# Substitutions in a nanobody modelled against MipZ

The starting design was a 121-residue nanobody (VHH) directed at MipZ, the division plane positioning ATPase of Corynebacterium sanguinis. All structures and binding effects described here were computed, and none was measured.

Target sequence: MIIAVTNIKGGLLRTTTSMLLAESFRQLGYPVAVVDATLCNDCRTWAEELPEIPVHSVRLPAHMEMAPNQIAEFVDLVSSVHKNLGEEGIVVIDTNSHDQRIIELVNQVASHVLVPADDAPASTQPTLATIAATTAPLTVFSSALGSNLPHEVIDAVKNAGGHVASSTISYAWDEKFDPRVVMPEYINLARELAAV

Starting nanobody: EVQLVESGGGTVQPGGSLRLSCEVSGTDISSYNSGWDRQAPGKQRELVATILRSGITIYADSVKGRFAISRDKDKNTVYLEMNNLKPEDTAVYYCDVFRFDIKRGRTLVSWGQGTQVTVSS

Residues are numbered sequentially along each chain, without an antibody numbering scheme.

The nanobody sat mainly along the target helix running from A72 to N84. CDR1 and CDR2 covered its acidic end: binder N33 hydrogen-bonded to target D76, binder R53 formed a salt bridge with the same aspartate, binder L52 lay against target D76 and L77, and binder I56 rested on target E73. Farther along, target K83 paired with binder D37 and D96 and was flanked by binder F98 and V109, while framework residue L47 met target N84.

In CDR3, T107 hydrogen-bonded to target S79 and H82. The loop also reached a neighbouring patch, placing F100 against target I2, V75 and V109, and I102 against target Q108.

Each mutant was made from, and compared with, the best design so far, called the template.

## 1. S54D

The S54D mutant was built from the starting design and was predicted to be much the weaker binder. In CDR2, S54 had only grazed target E73. Aspartate would bring a negative charge close to that glutamate, so repulsion was a plausible cause, although the mutant could not be placed reliably on the target.

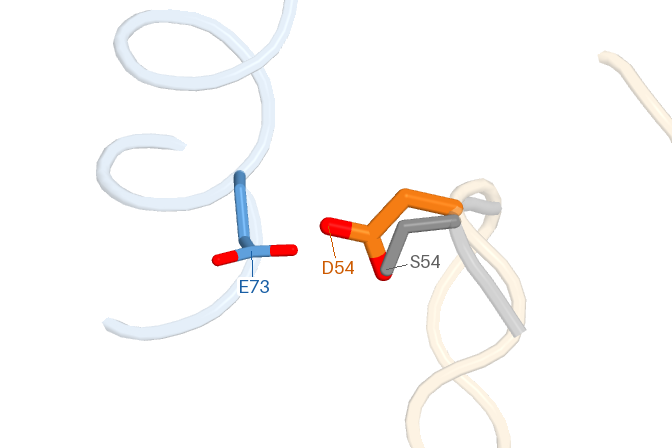
S54D laid onto the template's pose near target E73, with the old side chain in gray, the new one in orange and the target's residue in blue. Only one of the repeated predictions is pictured each time, with dashes for its possible hydrogen bonds; the text counts only contacts that most of the models share.

## 2. R53Q

The R53Q mutant lost a great deal of predicted affinity. Binder R53 had formed a salt bridge with target D76, and without it no dependable complex emerged. Glutamine can donate hydrogen bonds but is shorter and uncharged, which suggested that arginine's charge, its reach or both mattered here.

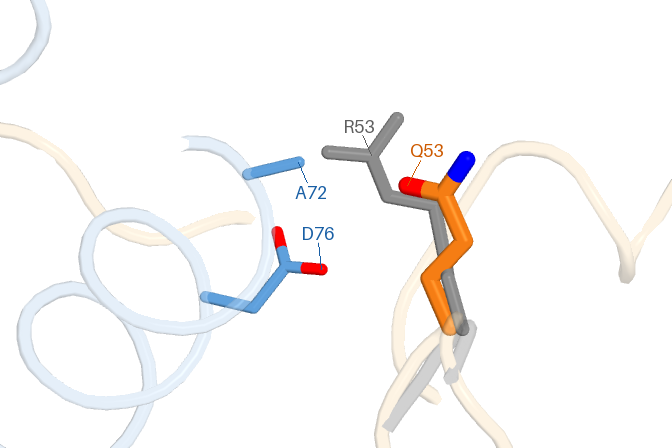
R53Q laid onto the template's pose, with target A72 and D76.

## 3. T50E

With T50E made, binding was expected to be far poorer. This CDR2 threonine had made only glancing contact with target S80 and K83. A glutamate might seem a natural partner for the lysine, but binder D37 and D96 already served that role. A longer, acidic side chain may have crowded them, though there was no trustworthy model in which to check.

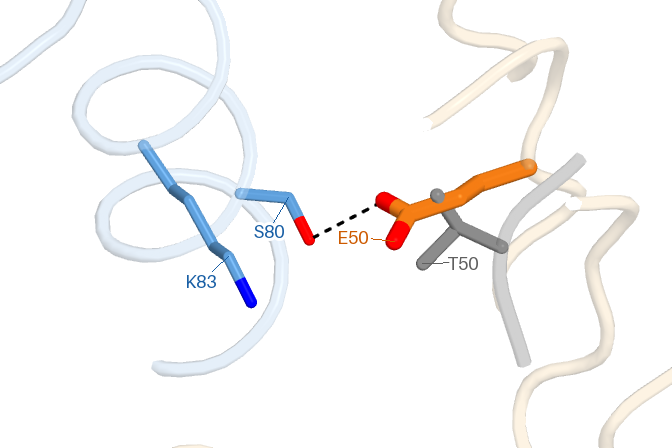
T50E beside target S80 and K83.

## 4. I58A

Under I58A, the modelled interface became much weaker. Binder I58, in CDR2, had only brushed target L77 and S80, so its contacts did not explain so large a loss. Alanine removes most of the nonpolar side chain, which may have supported the loop; the mutant's position on the target was left uncertain.

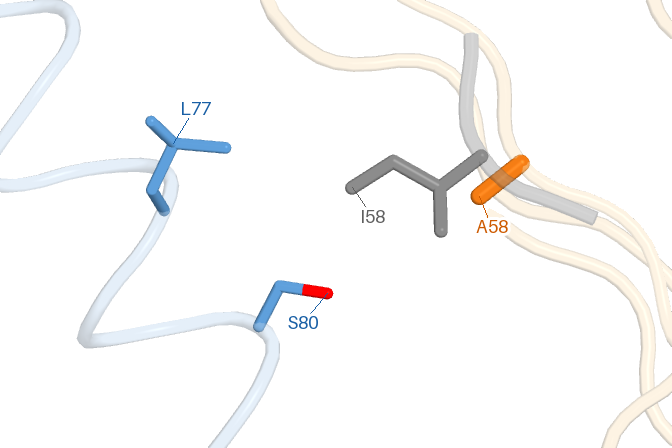
I58A beside target L77 and S80.

## 5. T107S

The calculations indicated that T107S strongly disfavored complex formation. Binder T107 had hydrogen-bonded to target S79 and H82. Serine retains the hydroxyl, yet it gave no reliable binding geometry. Threonine's methyl group restricts the side chain and fills space, so it may have held the hydroxyl toward its partners.

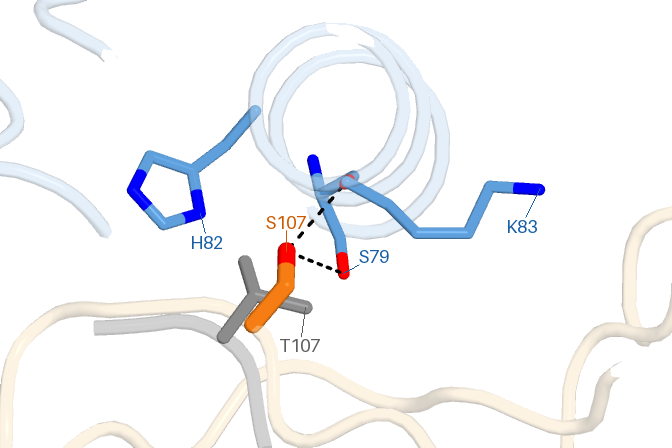
T107S with target S79, H82 and K83.

## 6. I58Y

The I58Y mutant, still built from the starting design, was computed to bind far more weakly. It put a large aromatic ring where isoleucine had lightly met target L77 and S80, and no clear binding mode was found. Since alanine had also fared badly, the position appeared to need a particular size and shape.

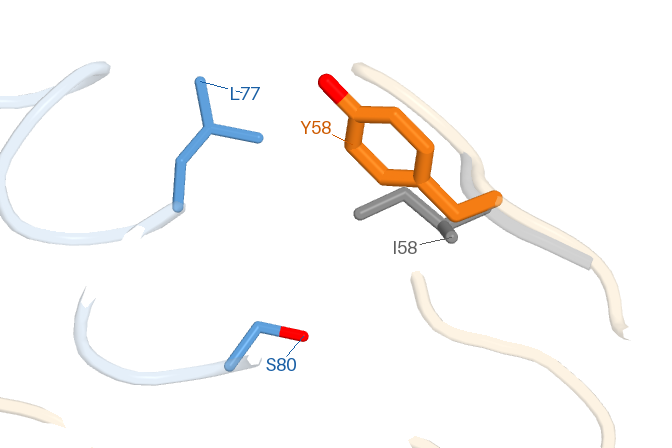
I58Y laid onto the template's pose, with target L77 and S80.

## 7. L52F

The L52F mutant suffered a large drop in predicted affinity. Binder L52 had nestled against target D76 and L77, whereas the mutant's contacts could not be established. Phenylalanine is also hydrophobic, but its wider, rigid ring may not have fitted so close to the helix.

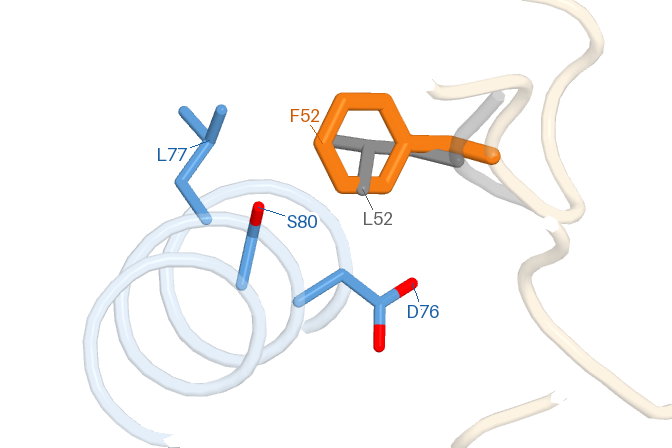
L52F with target D76, L77 and S80.

## 8. S54F

With S54F in place, binding was likely to be far poorer, according to the calculations. The small serine near target E73 gave way to a bulky ring, and the complex was no longer well defined. Charge repulsion could not account for this result, so limited room, or a loop shape that relied on serine, better fitted both S54D and S54F.

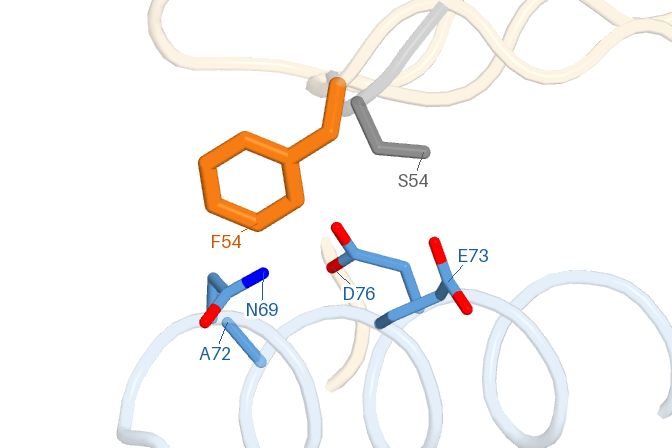
S54F laid onto the template's pose, with target N69, A72, E73 and D76.

## 9. I58T

Under I58T, the interface was predicted to weaken greatly. Threonine branches like isoleucine but is shorter and polar, and it yielded no convincing arrangement against target L77 and S80. Together with the alanine and tyrosine results, this suggested that isoleucine's nonpolar shape did more than its faint target contacts revealed.

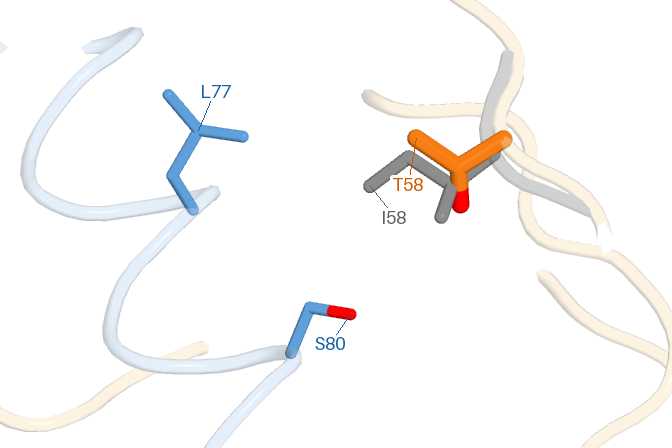
I58T laid onto the template's pose, with target L77 and S80.

## 10. G105S

The calculations indicated that G105S favored complex formation. In CDR3, G105 had scarcely reached target S111. Serine settled against that residue and hydrogen-bonded to the backbone of target A110. Elsewhere, binder F100 gained contact with target S79 and binder T107 bonded to the S79 backbone, while binder I102 lost contact with target Q108.

Loops often leave backbone groups free for a small polar side chain, and replacing glycine can also reduce flexibility. Either effect may have helped. This mutant became the template.

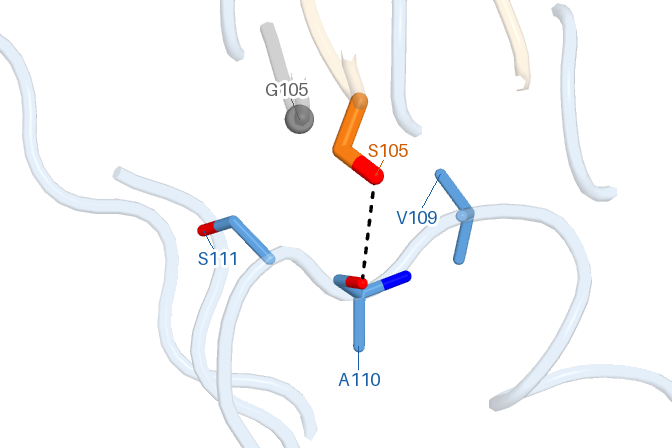
G105S with target V109, A110 and S111.

## 11. S54F

The S54F mutant was rebuilt on the template carrying G105S and was predicted to be much the weaker binder. In this template, binder S54 hydrogen-bonded to target E73. Phenylalanine could not make that bond and presumably brought the same problem of bulk as before. Once again, its placement on the target was unresolved.

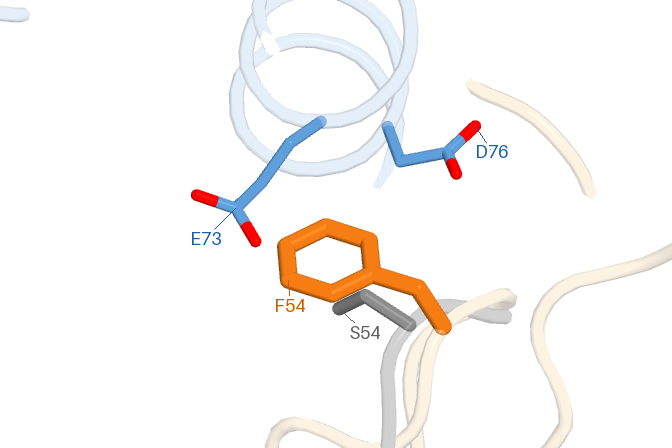
S54F laid onto the template's pose, with target E73 and D76.

## 12. D96Q

The D96Q mutant lost much of its computed affinity. At the base of CDR3, D96 had lain against target K83 and formed a salt bridge with it. Glutamine removed the charge and lengthened the side chain, leaving no credible model of the complex. Binder D37, the lysine's other acidic partner, apparently could not compensate.

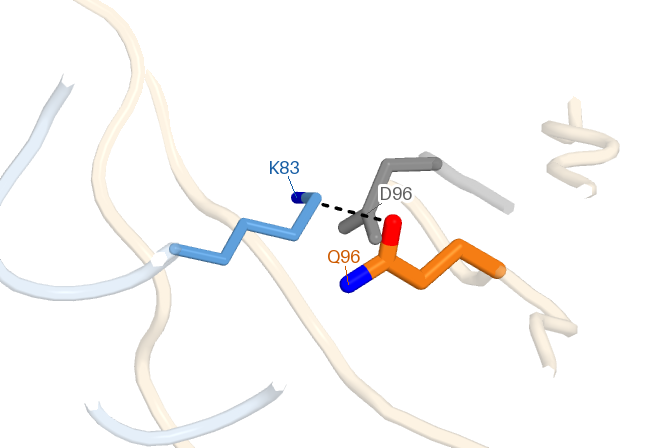
D96Q beside target K83.

## 13. F100R

With F100R made, binding was expected to be better. Binder F100 had touched target I2, V75, S79 and V109. Arginine kept the contacts with I2, V75 and V109 and added hydrogen bonds to target S111 and the backbone of target V109. Binder I102 now leaned on target Q108 and V109, although binder T107 lost its hydrogen bonds to target S79.

Arginine has a nonpolar stem and a charged tip, which probably let it cover the hydrophobic patch while reaching polar groups at the rim. F100R joined G105S in the template.

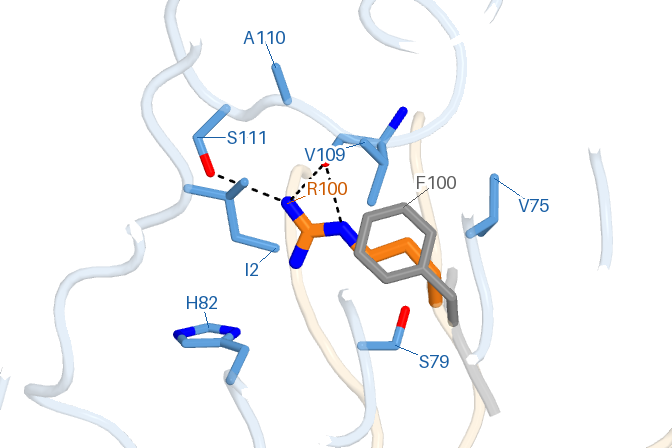
F100R with target I2, V75, S79, H82, V109, A110 and S111.

## 14. T107E

Under T107E, the predicted interface became far weaker. Binder T107 had rested on target S79 and H82, hydrogen-bonding to the histidine. Glutamate bonded to both and also touched target K83. Elsewhere, however, binder N33 lost its hydrogen bond to target D76, and binder I102 parted from target V109.

The local gains may therefore have come at the cost of the overall fit, or of partly burying a charge. As with T107S, threonine's compact, branched shape seemed hard to replace, and it stayed in the template.

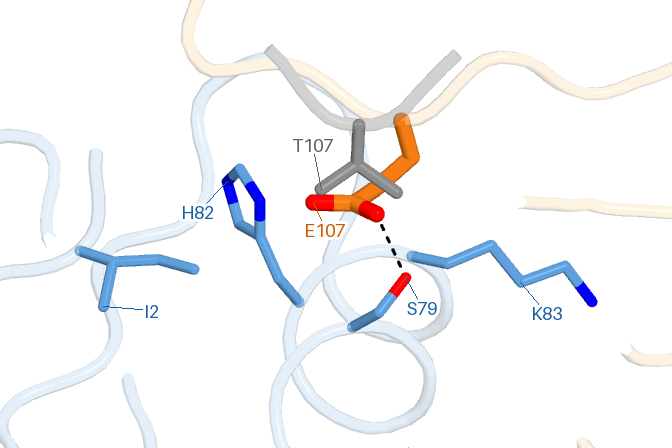
T107E with target I2, S79, H82 and K83.

## 15. I56T

The calculations indicated that I56T favored complex formation. In CDR2, I56 had pressed a nonpolar side chain against target E73, and threonine replaced that contact with a hydrogen bond. A hydroxyl was probably the better partner for the carboxylate, while the branching near the backbone was preserved. The substitution was kept.

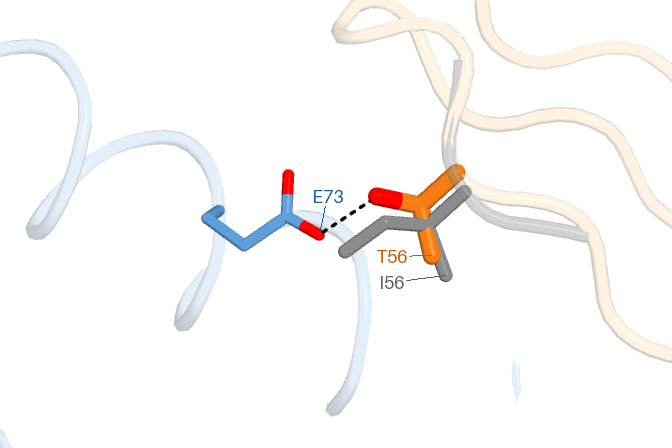
I56T beside target E73.

## The resulting design and what MipZ favored

The best design combined G105S+F100R+I56T and was predicted to bind far better than the starting nanobody, with a confidently modelled interface.

Final nanobody: EVQLVESGGGTVQPGGSLRLSCEVSGTDISSYNSGWDRQAPGKQRELVATILRSGTTIYADSVKGRFAISRDKDKNTVYLEMNNLKPEDTAVYYCDVFRRDIKRSRTLVSWGQGTQVTVSS

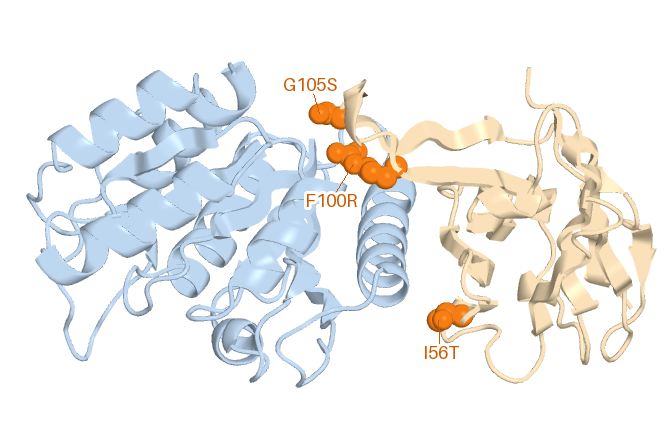
The whole final complex, with the target in pale blue, the binder in pale orange and the side chains changed by I56T+F100R+G105S as orange spheres.

In this model, binder R106 also formed a salt bridge with target E87. Binder S105 still lay against target S111, but its hydrogen bond to target A110 was no longer present.

Along the target helix, the predictions favored matched charges: binder R53, supported by N33, at target D76, and binder D96, alongside D37, at target K83. Target E73 was best met by small hydroxyl side chains at binder positions 54 and 56. Leucine at 52, isoleucine at 58 and threonine at 107 were preferred to every replacement tried. Binder N33, D37, L47, F98, I102 and V109 also contributed contacts, but were never varied.

At the patch formed by target I2, V75 and V109 and the adjoining loop, the predictions favored arginine at binder position 100, with its nonpolar stem and hydrogen-bonding tip, and serine at 105. They argued against neutralizing binder R53 or D96, introducing acids at 50, 54 or 107, placing aromatic rings at 52, 54 or 58, and trimming the side chains at 58 or 107.